Engineer: The target is a protein adenylyltransferase from Methanobacteriaceae: MKTCQLNDPEKESLKEKLASKIKTYPEILFCYIHGSFLEGAWFRDVDLAVYLKDDSFKDVFSYEHKVSLELEGLISLPVDLKILNVTPLSFRYQVSKGEVLFSRDEELRTDFLERTWQLYLDLKPIREEYYRELLEE

The starting design is a 94-residue minibinder: MSEEERLKELMKIKYKVLAKRLKRLAKEKKDPIYEFQLSYAERESKKVDDTDDEEELKEFIFELADMMLETGFTLEVLKIEIDKAKREVRRRRR

How does it sit?

Analyst: Every structure and binding outcome here is predicted, not measured. Binder helices 1, 3 and 4 surround the target's last helix, covering its Tyr130, Tyr131 and Leu134 with nonpolar side chains. Helices 2 and 3 meet the target loop around Val86 and Pro88. The binder's Asp66 and Glu70 form salt bridges with target Arg127 and Arg92.

Engineer: Do Phe36Asn, Met68Leu and Leu75Met together leave binding intact?

Analyst: Yes, and they are predicted to improve it. On helix 2, the smaller Asn36 keeps target Val60 and Val86 but gives up Phe57 and Lys58. Leu68 on helix 3 and Met75 on helix 4 both newly reach target Tyr130. Burying that ring more fully may help, though no substitution earns the credit alone. This candidate becomes the working design.

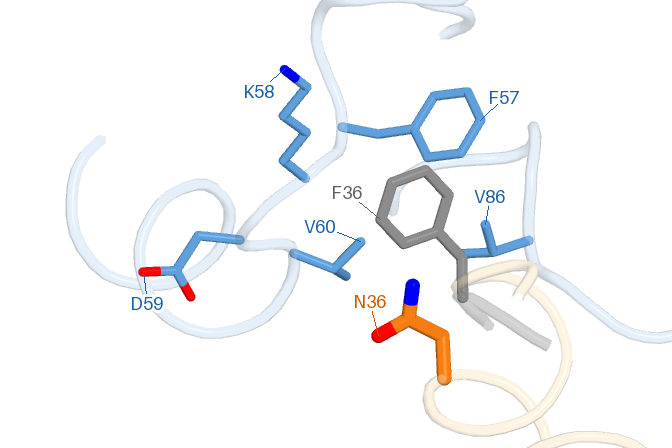
Phe36Asn near target Phe57, Lys58, Val60 and Val86, with the old side chain gray, the new one orange and target residues blue. The close-ups each come from a single predicted structure, whose polar contacts are dashed; the text follows the consensus of the predictions, so the two can differ.

Engineer: Would you expect Leu10Tyr with Leu64Gln to loosen its hold?

Analyst: No, the predicted hold is about the same. Tyr10 on helix 1 rests against target Leu134, as leucine does. Gln64 on helix 3 turns a glancing contact with target Tyr130 into a hydrogen bond, while binder Arg6 loses its hydrogen bonds to the target backbone. Neither substitution is kept.

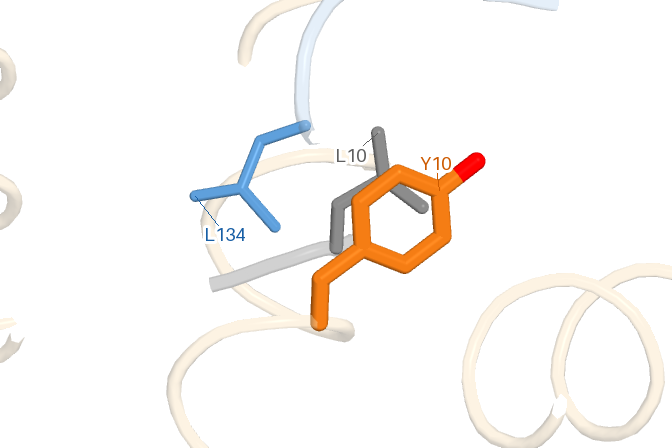
Leu10Tyr beside target Leu134.

Engineer: Does the candidate with Arg43Asp and Met67Val outperform the working design?

Analyst: No, it is predicted to underperform badly. Asp43 on helix 2 no longer sits near target Lys82, which should relieve a repulsion, but it finds no partner. On helix 3, Met67 lies against target Pro88, and the shorter valine loses that contact. Lost reach at either position could be responsible.

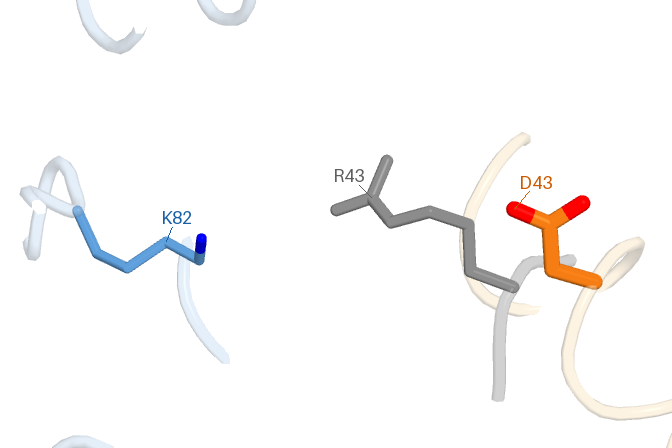
Arg43Asp with target Lys82.

Engineer: Do Leu7Ala and Met75Leu make a better binder?

Analyst: No, a much poorer one in the prediction. Leu7 on helix 1 covers target Leu134 and Leu135; alanine touches neither, and the binder settles differently. Leu75 retains methionine's contacts with target Ile126, Glu129 and Tyr130, so I suspect the truncation at position 7.

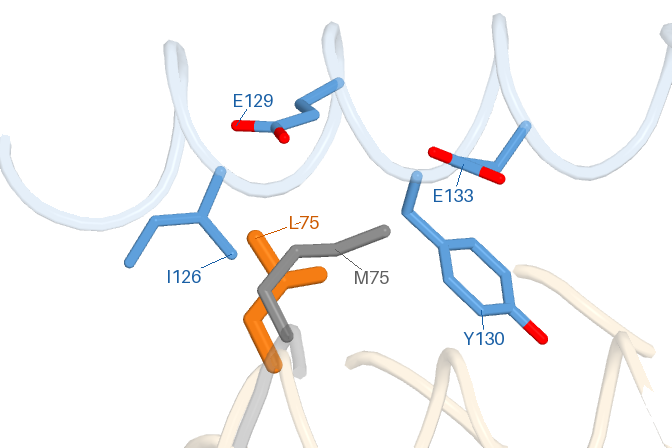
Met75Leu among target Ile126, Glu129, Tyr130 and Glu133.

Engineer: Should I worry that Glu3Ala with Met75Ile might wreck binding?

Analyst: No, predicted binding stays about level. Glu3 on helix 1 only grazes target Leu135, so alanine has little to lose. Ile75 still meets target Ile126, Glu129 and Tyr130, suggesting that this position accepts more than one nonpolar shape. The working design stays.

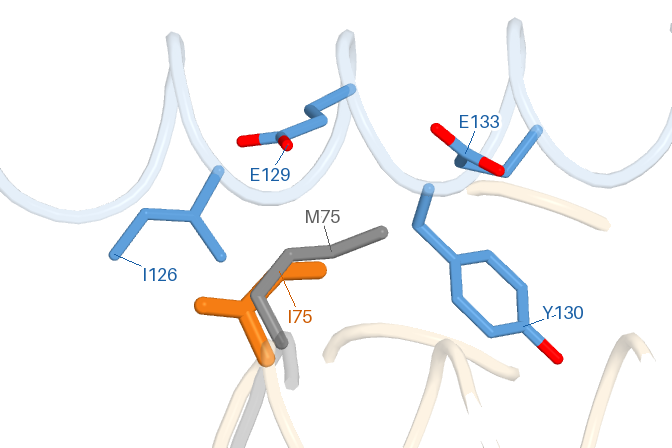
Met75Ile among target Ile126, Glu129, Tyr130 and Glu133.

Engineer: Would Ile61Leu, Leu78Asn and Ile82Leu raise or lower binding?

Analyst: Lower it, the prediction says. All three original residues, on helices 3 and 4, contact target Tyr130. In the repositioned binder, Leu61 keeps target Tyr131 but trades Tyr130 and Leu134 for Leu135, while Asn78 and Leu82 have no lasting contact. Leucine and isoleucine differ only in branching, so shape may matter here alongside the loss of a nonpolar side chain at 78.

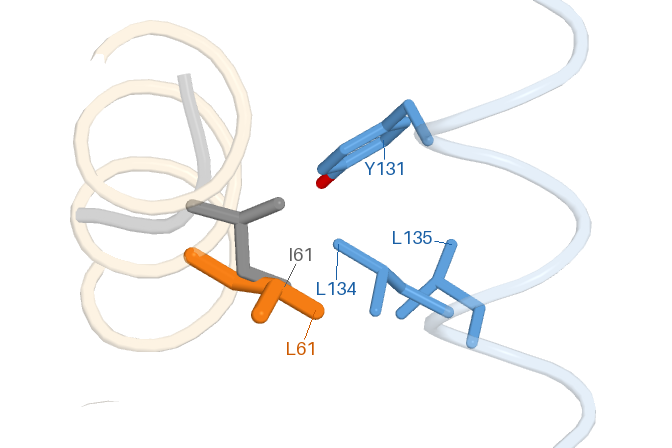
Ile61Leu near target Tyr131, Leu134 and Leu135, with the old binder laid onto the new pose.

Engineer: Does binding survive Glu63Lys with Leu78Ile?

Analyst: It is predicted to suffer severely. Glu63 on helix 3 touches target Ser90, whereas Lys63 engages nothing. Ile78 only brushes target Tyr130, and the binder moves. Reversing a charge next to the binder's acidic patch could hurt, as could a poorer fit against the tyrosine; this candidate cannot separate them.

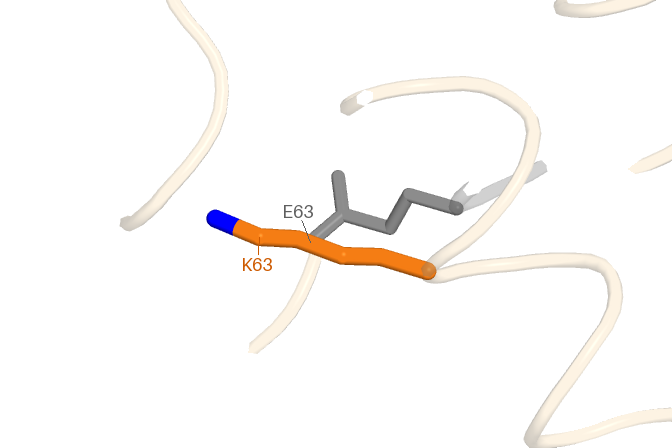
Glu63Lys, with the old binder laid onto the new pose and no target residue close enough to draw.

Engineer: Would Ile61Val with Glu63Thr loosen the hold?

Analyst: No, the modelled hold is essentially unchanged. Valine, branched at the beta carbon like isoleucine, preserves the contacts with target Tyr130, Tyr131 and Leu134. Thr63 meets target Pro88 in place of Ser90, so a negative charge there appears dispensable. Neither is carried forward.

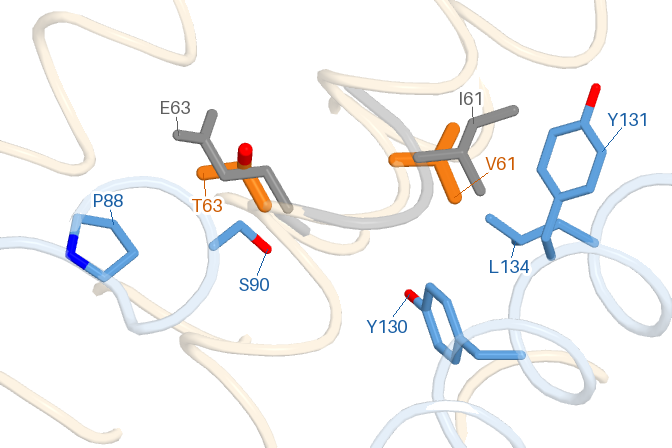
Ile61Val and Glu63Thr with target Pro88, Ser90, Tyr130, Tyr131 and Leu134.

Engineer: Does combining Asn36Trp, Ile61Lys and Met67Trp beat the working design?

Analyst: No, its predicted binding falls far short. Trp36 adds contact with target Phe57, including a backbone hydrogen bond, and Trp67 keeps target Pro88. But Lys61 loses target Tyr130 and Leu134 as the binder shifts. A charge in that nonpolar cluster is a plausible cause, though the bulky tryptophans may contribute.

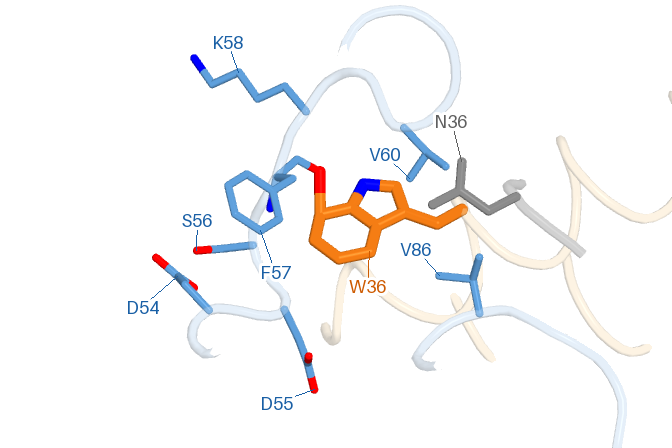
Asn36Trp near target Phe57, Lys58, Val60 and Val86.

Engineer: Is the candidate with Leu78Val, Lys79Met and Ile82Leu a better binder?

Analyst: No, it is predicted to be far poorer, with no reliable placement from which to read new contacts. In the working design, these helix 4 positions cover target Tyr130, Glu133 and Leu134, and Lys79 pairs with target Glu129. Methionine cannot make that salt bridge, and reshaping its nonpolar neighbours may compound the loss.

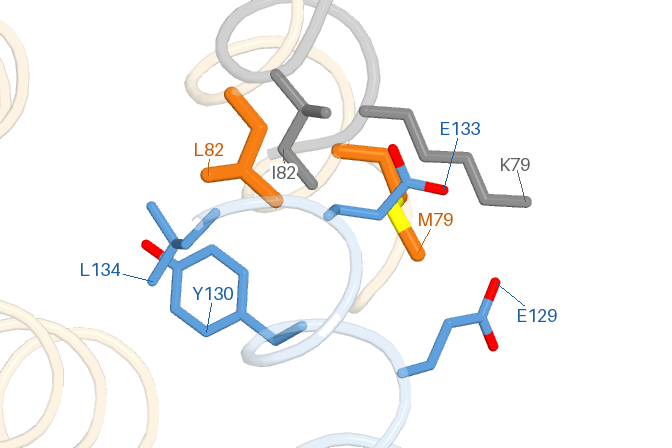
Ile82Leu and Lys79Met with target Glu129, Tyr130, Glu133 and Leu134.

Engineer: Are Lys14Asn and Gln37Lys cause for worry?

Analyst: No, they seem to leave predicted binding alone. Both original residues make only marginal contact. Asn14 on helix 1 hydrogen-bonds to target Tyr130 and touches Leu134, while Lys37 on helix 2 brings positive charge near target Arg92. Gain and repulsion may cancel, and neither is adopted.

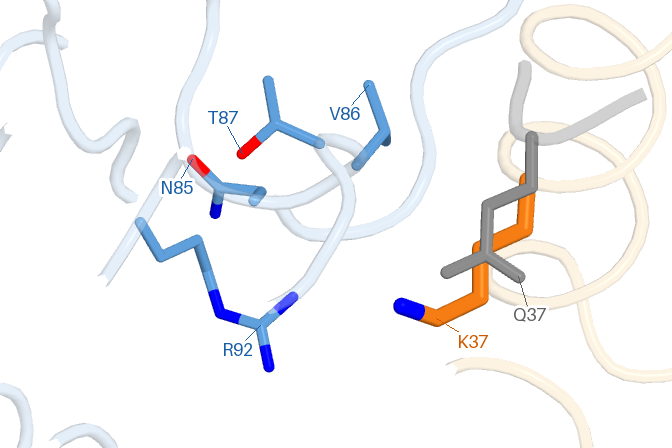
Gln37Lys near target Asn85, Val86, Thr87 and Arg92.

Engineer: Which way would Glu63Ala, Leu64Met and Asp66Phe move binding?

Analyst: Sharply down in the prediction, and the complex is too uncertain to describe. Of these helix 3 residues, Glu63 touches target Ser90, Leu64 skims Tyr130, and Asp66 forms the salt bridge with Arg127. Replacing that carboxylate with a bulky, uncharged ring is my leading suspect, but it is not isolated.

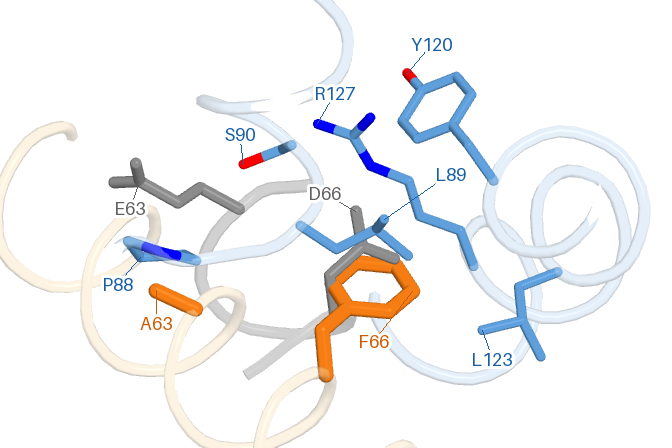
Asp66Phe and Glu63Ala near target Pro88, Leu89, Ser90 and Arg127.

Engineer: Do Leu7Ala and Phe62Gly leave binding intact?

Analyst: No, they are predicted to impair it greatly. Ala7 again loses target Leu134 and Leu135. Phe62 on helix 3 lies against target Arg127, Glu128 and Tyr131; in the displaced complex, glycine offers backbone hydrogen bonds to Arg127 and Tyr131 instead. Those probably cannot replace the nonpolar surface removed, and glycine may also weaken the helix.

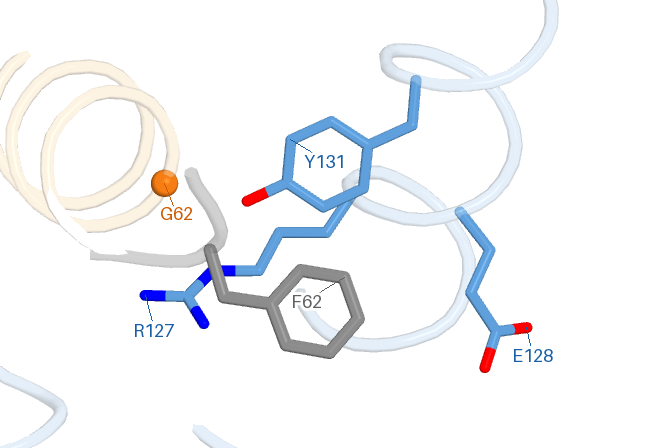
Phe62Gly beside target Arg127, Glu128 and Tyr131.

Engineer: Would you expect Phe62Arg, Glu63Val and Arg90Tyr to loosen the hold?

Analyst: Yes, the computed hold is much looser. The binder reseats, with Arg62 touching target Tyr131 and Leu135 but leaving Arg127, possibly through charge repulsion. Val63 meets target Pro88, as the tolerated threonine does, and Tyr90 on helix 4 loses only a faint contact with target Glu137. That points tentatively to position 62.

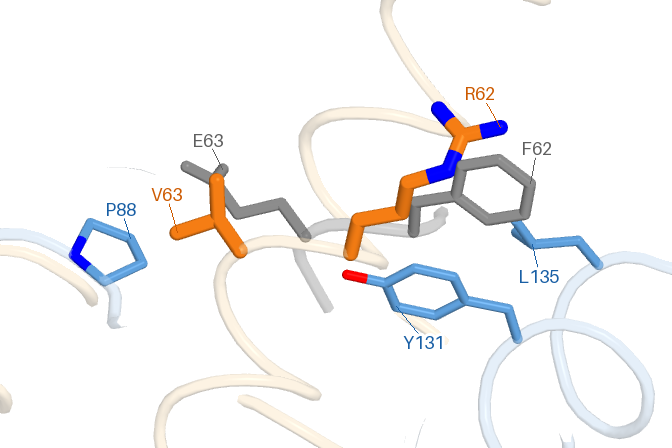
Phe62Arg and Glu63Val near target Pro88, Tyr131 and Leu135, with the old binder laid onto the new pose.

Engineer: Does Ser39Gly with Phe62Leu outperform the working design?

Analyst: Yes, it is predicted to. Position 39 on helix 2 has no persistent target contact either way. Leu62 keeps target Arg127 but releases Glu128 and Tyr131, while binder Glu70 regains target Leu119. Leucine may be enough nonpolar cover, but the contacts do not explain the gain or assign it to either substitution. This becomes the working design.

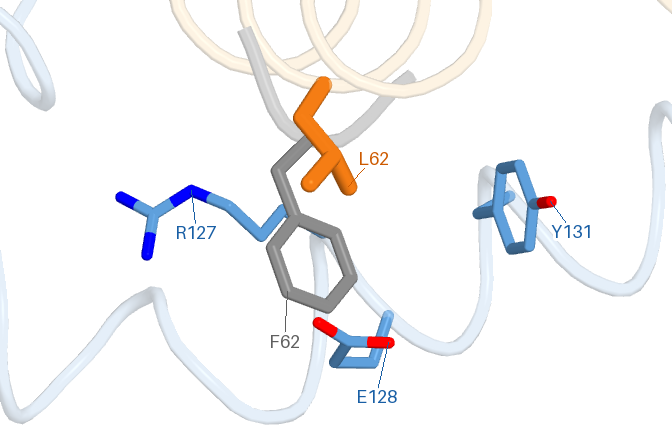
Phe62Leu beside target Arg127, Glu128 and Tyr131.

Engineer: Do Leu10Ile, Leu78Met and Asp83Arg make a better binder than that?

Analyst: No, a poorer one by prediction. Ile10 keeps target Leu134, Met78 keeps target Tyr130, and Arg83 on helix 4 adds a salt bridge with target Glu133. Elsewhere, binder Arg6, Tyr40 and Glu70 lose contact with target Glu137, Thr87 and Leu119, respectively. The fit may be subtly disturbed, but the cause is unclear.

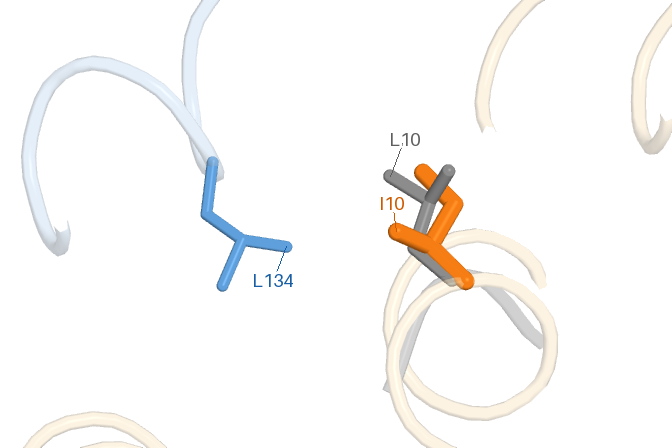
Leu10Ile beside target Leu134.

Engineer: Which design comes out best overall?

Analyst: The one carrying Phe36Asn, Ser39Gly, Phe62Leu, Met68Leu and Leu75Met, with a confidently modelled interface and better predicted binding than the start: MSEEERLKELMKIKYKVLAKRLKRLAKEKKDPIYENQLGYAERESKKVDDTDDEEELKEFILELADMLLETGFTMEVLKIEIDKAKREVRRRRR

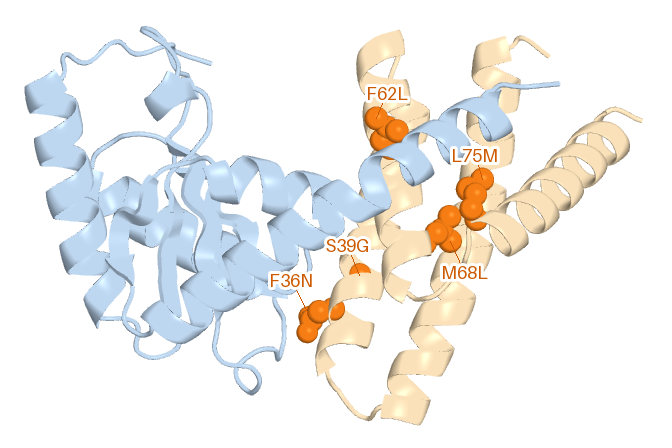
The final complex, with the target pale blue, the binder pale orange and side chains that differ from the start as orange spheres.

Engineer: So what does this target want from a binder?

Analyst: The predictions favor close nonpolar cover of its last helix, especially Tyr130 and Leu134. On the binder, that means leucine at 7, 68 and 78, isoleucine or valine at 61, isoleucine at 82, and methionine or isoleucine at 75. At 62, leucine or phenylalanine suits the spot beside target Arg127.

Around that core, the favored designs keep binder Asp66, Glu70 and Lys79 opposite target Arg127, Arg92 and Glu129. They also keep binder Asn36 by target Val60 and Val86, Arg43 by Glu64, and Met67 against Pro88.

The predictions argue against shortening binder Leu7, putting positive charge at 61 or 62, removing the side chain at 62, or replacing Asp66 or Leu78. Even similar nonpolar residues are not safely interchangeable, and an extra hydrogen bond or salt bridge does not ensure a predicted gain. Because every candidate combines substitutions, these preferences remain inferences.